Mutating a minibinder against the phosphohistidine phosphatase SixA

A catalytic histidine marks this site on SixA, an enzyme that removes phosphate from phosphohistidine. The binder is a helical miniprotein of 64 residues. Every structure here is predicted, and every binding outcome is inferred from those structures rather than measured.

Target sequence: MRLYLVQHGKSLSEAEDPRRPLSPEGREETQRMADWLRELGIRVPEIWHSTKLRARETAEILAEALGARTVEKEGLAPLDDPLPVAEVLKDRAEDLLIAGHLPFLSRLTSLLLTGDPEKEVVKFRFSGCLALLREDFWRMDWFLKPELRR

Starting binder: MPLPPPESGDPEALAAWRAYLEIRDALYPPEERAALDRFYARRLARGRVSYQRIVREAEYYAGQ

In silico complex, binder last:
């Protein structure tokens, strides 16, 4: 089972727009990542995202490129406990992409890979995509950043 | 619950606690500050993070 974790794209500040949509740069970088994942042949049946507009917009861009449906999920907010999501993923058979936030995505990754959500092992980037593989146990497969693609 | 200051006379931890309050107030909207304080207070009470790590994380995670 492959799990893809995407930090939402750069967003407007609350002062600029209280809904904090993706900035023009955030949309461009997210589109670049989405196109890259499509070219790599990555497919997921669904993309989970938090209730935040910036996460939803990130998920929508990715879903269009990958042919996935979006699913809004509670429990994916920046400060949420990763343990309930880790338990759901333990026996999941279908590949999945989660568009979310820090520190949640970092703590989820650490929990899956090491058993300790506080043991930081990956430095995420806006619109970056981490690929994790679960066989007998979870492994890191790769991490892609939009600036690595021209 | 607010992020408690260090109990001992550790000047580095006290400086880090003060730095956290400045980062929180500068980079986080008022409505998010209580949740952030509780998040770090729980992790601090469990011995999972240091004050110095809290400063680094709060600065790094701003804008999420």
């Amino acid at each position: 089972m492959r799990l893809y974790l995407v930090q939402h794209g750069k967003s407007l500040s609350e002062a600029e727009d209280p809904r904090r949509p993706l900035s023009p740069e955030g949309r461009e970088e997210t589109q670049r990542m989405a196109d890259w994942l499509r070219e790599l042949g990555i497919r997921v049946p669904e993309i989970w995202h938090s209730t935040k507009l910036r996460a939803r917009e990130t998920a929508e861009i990715l879903a269009e490129a990958l042919g996935a449906r979006t699913v809004e999920k509670e429990g994916l907010a920046p400060l949420d406990d990763p343990l309930p999501v880790a338990e759901v993923l333990k026996d999941r058979a279908e590949d999945l992409l989660i568009a979310g936030h820090l520190p949640f995505l970092s703590r989820l990754t650490s929990l899956l890979l090491t058993g300790d959500p506080e043991k930081e092992v990956v430095k995420f980037r806006f619109s970056g995509c981490l690929a994790l593989l679960r066989e007998d146990f979870w492994r890191m497969d790769w991490f892609l950043k939009p600036e690595l693609r021209r | 619950m607010p992020l408690p200051p260090p109990e001992s006379g550790d000047p580095e931890a006290l400086a880090a606690w003060r730095a956290y309050l400045e980062i929180r107030d500068a980079l986080y909207p008022p409505e998010e500050r209580a949740a952030l304080d509780r998040f770090y207070a729980r992790r601090l009470a469990r011995g999972r993070v240091s004050y110095q790590r809290i400063v680094r994380e709060a600065e790094y995670y701003a804008g999420q």

In the starting model, the binder's C-terminus lies beside that histidine, target His8, while its second and third helices cross the neighbouring surface. Mutations always refer to the binder. Each variant is built on and compared with the current lead, meaning the best design so far, initially the starting binder.

1. F39E and R43E alter helix 2, where Phe39 rests on target Leu79, Pro103 and Arg107, and Arg43 forms a salt bridge with target Glu118 near Arg107. The pair leaves a far weaker predicted binder, and is dropped. No reliable bound arrangement emerges. Putting charge on a nonpolar patch and facing Glu118 with an acid could each be responsible.

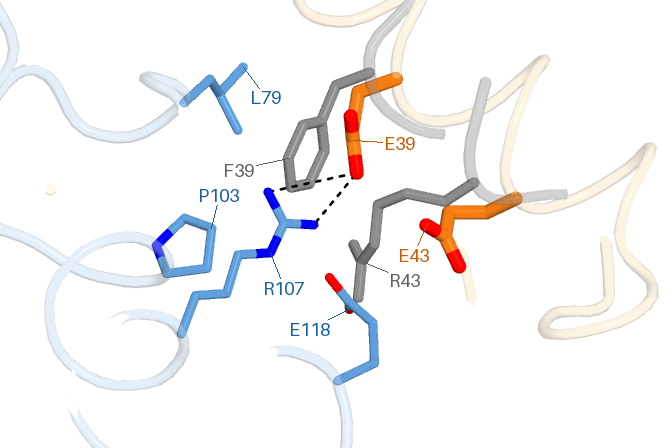
F39E and R43E, with old side chains in gray, new ones in orange, and target Leu79, Pro103, Arg107 and Glu118 in blue. Dashes in these pictures mark polar contacts in a single prediction; the text goes by what most predictions agree on, which may be fewer bonds.

2. E31D shortens a helix 2 acid lying near target Glu14. On this prediction, binding would be about the same, so the current lead stays. Asp31 remains close to Glu14, presumably preserving any repulsion.

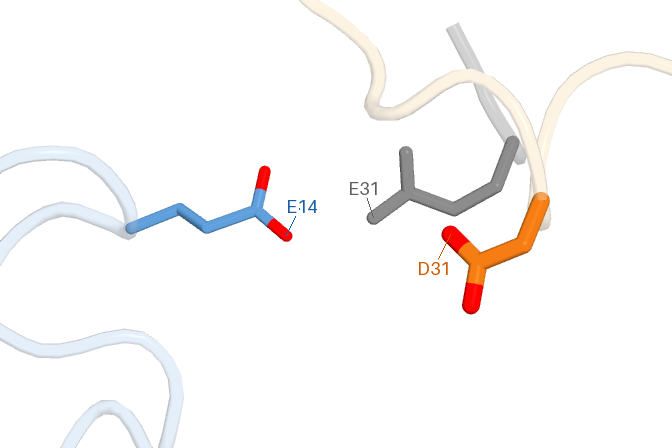
E31D beside target Glu14.

3. Q64E changes the binder's last residue, which hydrogen-bonds to target Gln7 and the Leu102 backbone, and through its own backbone to target His8, Arg54 and His101. Predicted affinity improves, and this becomes the current lead. Glu64 keeps most of that network, now bonds to His8 through its side chain, and presses against Gln7 and His101. A carboxylate plausibly suits a pocket that accommodates phosphate.

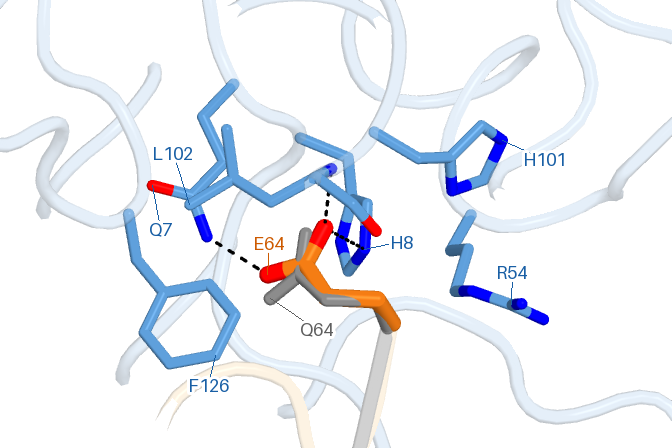
Q64E among target Gln7, His8, Arg54, His101 and Leu102.

4. R48M, R56M and Y61W come together. Loop residue Arg48 pairs with target Asp116 and touches Glu118; in helix 3, Arg56 has no steady partner and Tyr61 lies on target Leu102 and Pro103. The variant is predicted to associate far less readily than the current lead. It cannot be placed with confidence. Tryptophan may be too bulky, or the lost positive charges may matter.

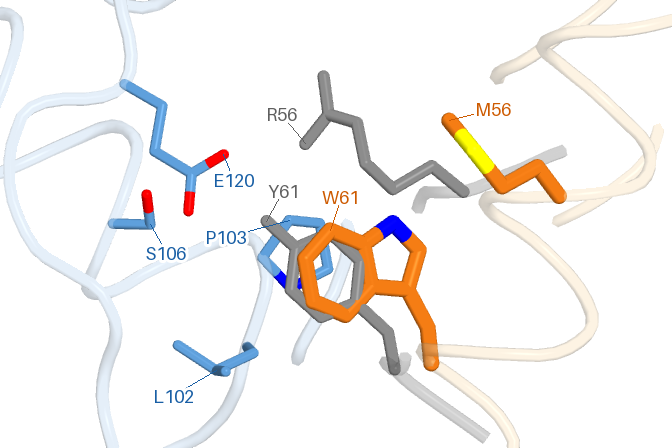
Y61W and R56M near target Leu102, Pro103, Ser106 and Glu120.

5. R43E alone reverses the helix 2 charge that pairs with target Glu118 near Arg107. This variant is expected to bind far worse, and is set aside. Again no dependable complex forms in the model. Turning attraction to Glu118 into repulsion probably outweighs any benefit near Arg107, and could by itself account for variant 1.

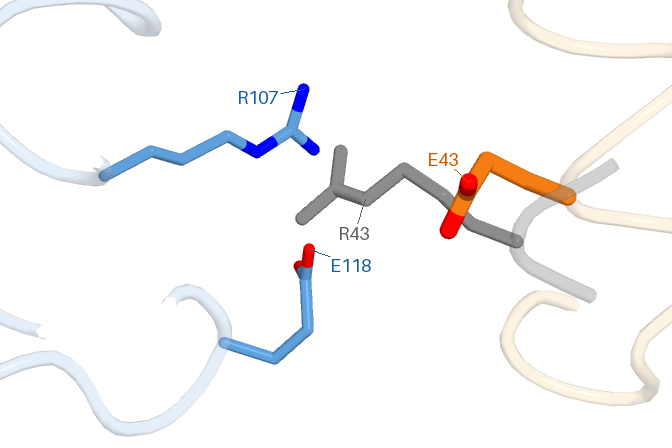
R43E with target Arg107 and Glu118.

6. P29K and Y61V replace a loop proline touching target Glu14 and the helix 3 ring covering target Leu102 and Pro103. In the prediction, this set underperforms the current lead. Lys29 gains a salt bridge to Glu14 and Val61 still reaches both partners, but binder Tyr60 loses its packing with target Lys123, and binder Glu64 its bond to target His101. Valine may fill the patch less well, although its effect is not isolated.

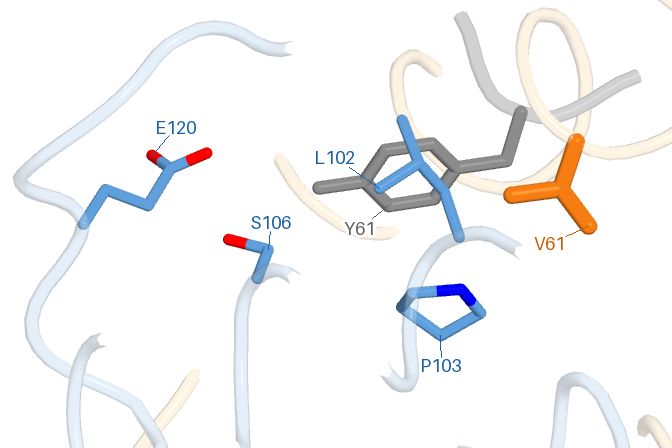
Y61V near target Leu102, Pro103, Ser106 and Glu120.

7. E31A, L36F and R53E span helices 2 and 3. Glu31 sits near target Glu14, Leu36 touches target Leu79, and Arg53 holds target Glu118 by a salt bridge and a bond to its backbone. Together they leave a much weaker binder in the model. With no trustworthy placement, the cause is uncertain; crowding at Leu79 and repulsion from Glu118 are both candidates.

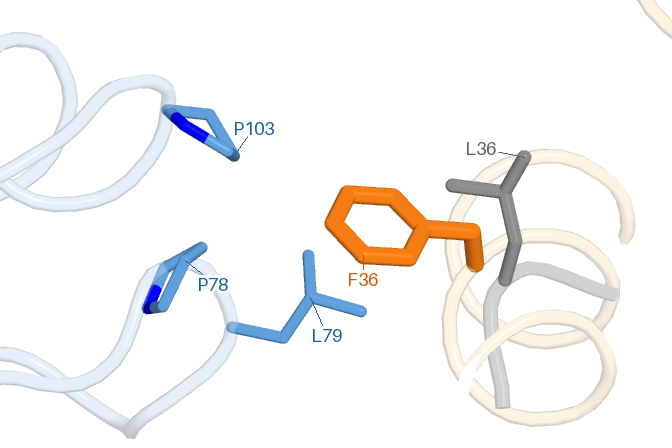
L36F beside target Pro78, Leu79 and Pro103.

8. R48S shortens the loop residue that pairs with target Asp116 and leans on Glu118. On this prediction, it would make little difference to binding, and it is not adopted. Ser48 still touches Glu118 but loses the salt bridge, which therefore seems to contribute little.

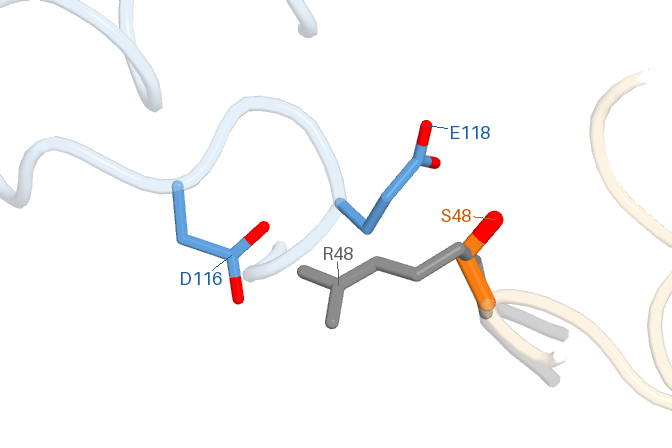
R48S with target Asp116 and Glu118.

9. V49H and Y60E replace a loop valine that only grazes target Glu118 and a helix 3 tyrosine that lies against target Lys123 and bonds to the Phe124 backbone. Computed affinity improves, and both join the current lead. His49 settles against Glu118, Glu60 forms a salt bridge with Lys123, and binder Glu64 gains packing with target His8. Either the charge pair or the fuller loop contact could explain the gain.

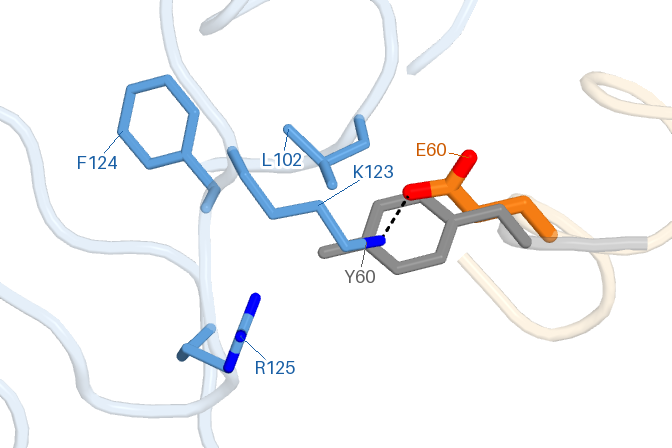
Y60E near target Leu102, Lys123, Phe124 and Arg125.

10. F39R and R53K change the ring on target Leu79, Pro103 and Arg107, and the arginine that bonds to the target's Glu118 backbone and touches Glu120. The variant is modelled as associating much less readily than the current lead. No convincing binding mode remains. Arg39 would bring positive charge toward Arg107, while Lys53 may not reproduce arginine's hydrogen bonding.

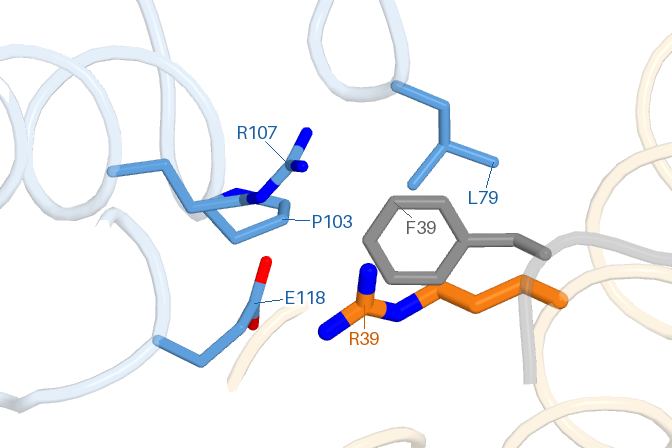
F39R with target Leu79, Pro103, Arg107 and Glu118.

11. R48E, E57Q and E64G are combined. Arg48 pairs with target Asp116, Glu57 in helix 3 lies near target Glu120, and Glu64 occupies the histidine pocket. This variant is expected to bind worse. Gln57 gains a hydrogen bond to Glu120, but Glu48 faces target Glu118, and Gly64 keeps only backbone bonds to target His8 and His101. The binder's links to target Lys123 and Arg20 also disappear. Emptying the pocket is a likely contributor.

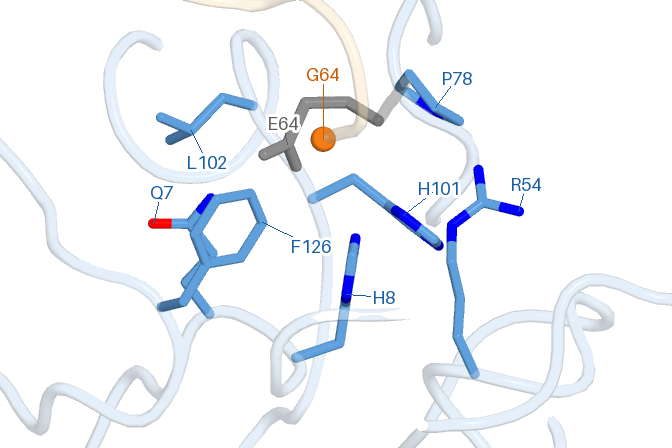
E64G among target Gln7, His8, Arg54, His101 and Leu102.

12. R48S, E60Y and E64Q replace the residues that engage target Asp116, Lys123 and the histidine pocket, respectively. The set falls far short of the current lead in predicted binding. Tyr60 recovers its original contacts at the cost of the salt bridge, and Gln64 bonds to target His8 only through its backbone. Since R48S alone was neutral, removing the two acids is the likelier cause.

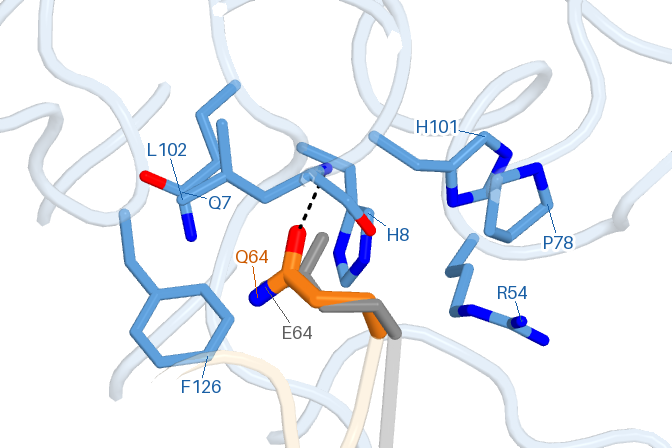
E64Q among target Gln7, His8, Arg54, His101 and Leu102.

13. E31A, R43Q and R53E alter the acid near target Glu14 and two arginines that engage target Glu118. They leave a weaker predicted binder. Gln43 still hydrogen-bonds to Glu118, but Ala31 and Glu53 have no stable partners, and binder Phe39 and His49 slip off target Pro103 and Glu118, respectively. A looser hold on Glu118 may be responsible. Variant 7 shares two of these mutations and suffers more, casting suspicion on L36F, though the backgrounds differ.

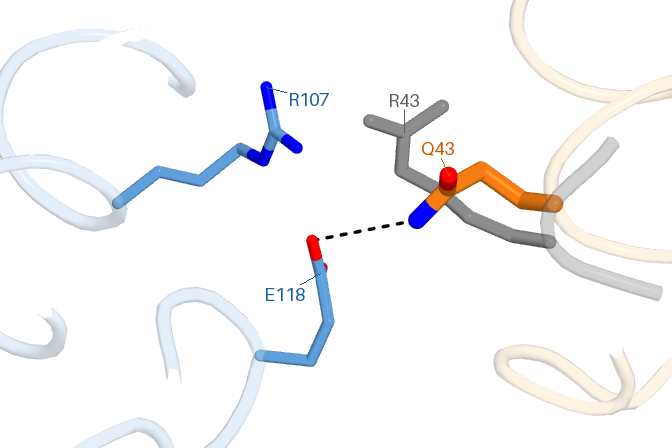
R43Q with target Arg107 and Glu118.

14. A35L and Y61L change a helix 2 alanine that just brushes target Leu79 and the tyrosine on target Leu102 and Pro103. Predicted affinity drops sharply. Both leucines contact those same partners, but binder His49 loses target Glu118, and binder Arg53 and Arg56 lose contacts with target Glu120. Added bulk at 35 or loss of the ring at 61 may shift how the helices sit.

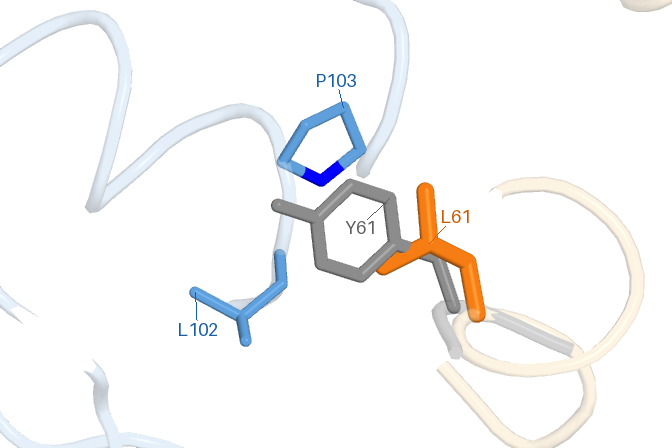
Y61L beside target Leu102 and Pro103.

15. R48S, S50D and G63D all fall in loops. Arg48 contacts target Asp116 and Glu118, Ser50 has no lasting partner, and the Gly63 backbone bonds to target Arg20. On this prediction, binding would be stronger, and all three enter the current lead. Ser48 touches Glu118, Asp50 stays free, and Asp63 keeps the backbone bond. Binder Arg53 gains a salt bridge to target Glu120, while binder Glu64 shifts its packing from target His8 to His101. An acid near Arg20 may help, but the contacts single out no mutation.

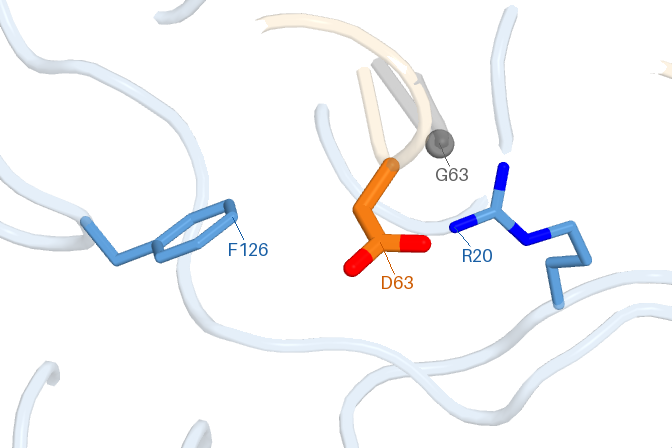
G63D near target Arg20 and Phe126.

16. E7P and S8P in the N-terminal loop accompany A34E in helix 2; none of the old residues steadily touches the target. The variant is predicted to associate about as readily as the current lead, which is retained. The new residues also stay clear of the interface, probably explaining the tie.

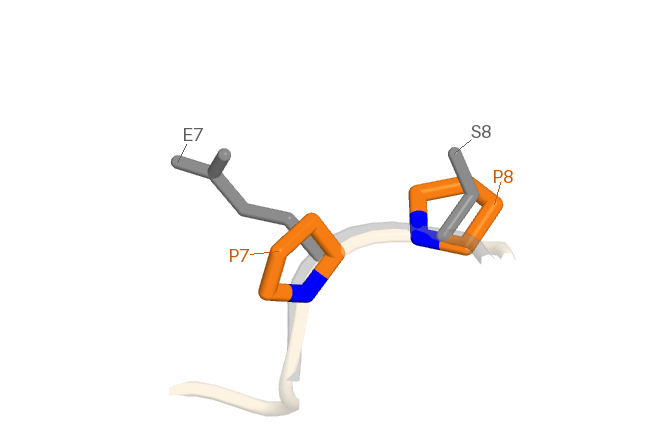
E7P and S8P, with no target residue close enough to draw.

17. E7P and A34E change two of those noncontacting positions while keeping binder Ser8. This variant is expected to bind about the same, and is not kept. Neither new residue engages the target, and comparison with variant 16 suggests that serine and proline serve equally at binder position 8.

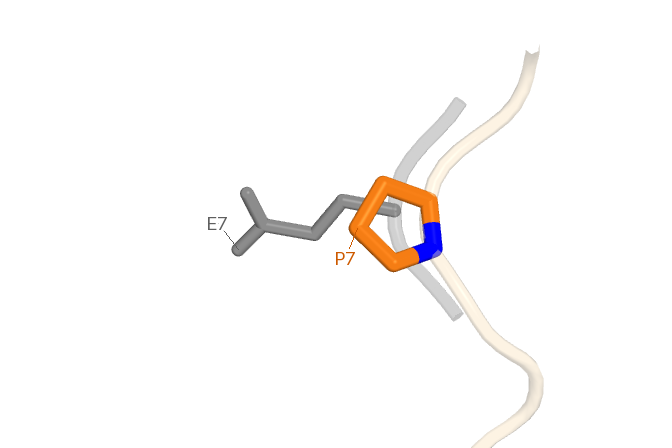
E7P, with no target residue near enough to show.

18. E7P and A34E are joined by A15R in helix 1, all at positions without regular target contact. The set roughly matches the current lead in predicted binding, and is not carried forward. Pro7, Arg15 and Glu34 find no steady partners, so their chemistry probably matters little to the interface.

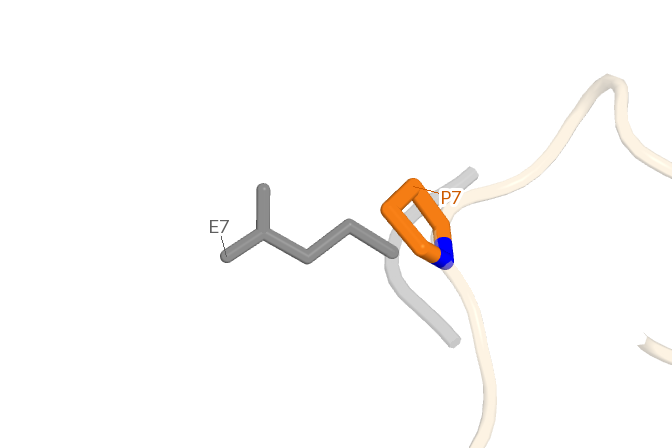
E7P, with no target residue within drawing range.

The best design overall is variant 15, carrying R48S, V49H, S50D, Y60E, G63D and Q64E. It is predicted to bind far better than the start, and its interface is modelled with confidence.

Final binder: MPLPPPESGDPEALAAWRAYLEIRDALYPPEERAALDRFYARRLARGSHDYQRIVREAEEYADE

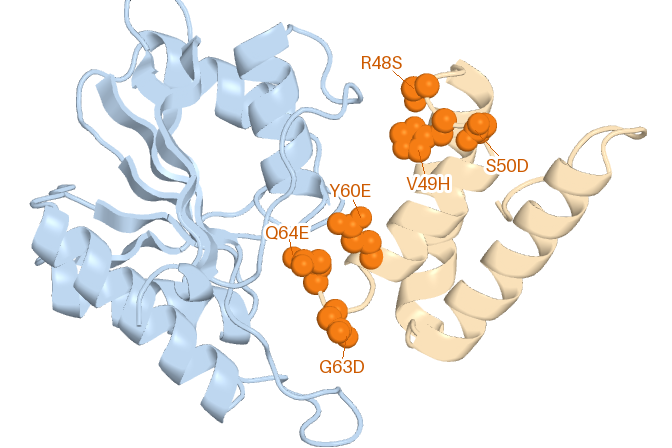
The whole final complex, with the target in pale blue, the binder in pale orange, and side chains that differ from the start as orange spheres.

The predictions favor an acidic C-terminal region on the binder. The clearest case is Glu64, which bonds to target Gln7 and His8 and improves on glutamine as a single mutation. Glu60 opposite target Lys123 and Asp63 beside target Arg20 fit the same picture, although each arrived with other mutations.

Facing target Glu118 and Glu120, the models favor positive charge and hydrogen-bond donors. Binder Arg43 has the most direct support, with Arg53, Arg56 and His49 also making contact. On the target's nonpolar patch of Leu79, Leu102 and Pro103, they favor keeping binder Phe39 and Tyr61, though these were only replaced in combinations.

The predictions argue against an acid at binder position 43 and, less directly, against an acid at 53, charge at 39, extra bulk at 35 or 36, and glycine at 64. The salt bridge to target Asp116 appears dispensable, and the mutations tried at binder positions 7, 8, 15 and 34 leave predicted binding essentially unchanged.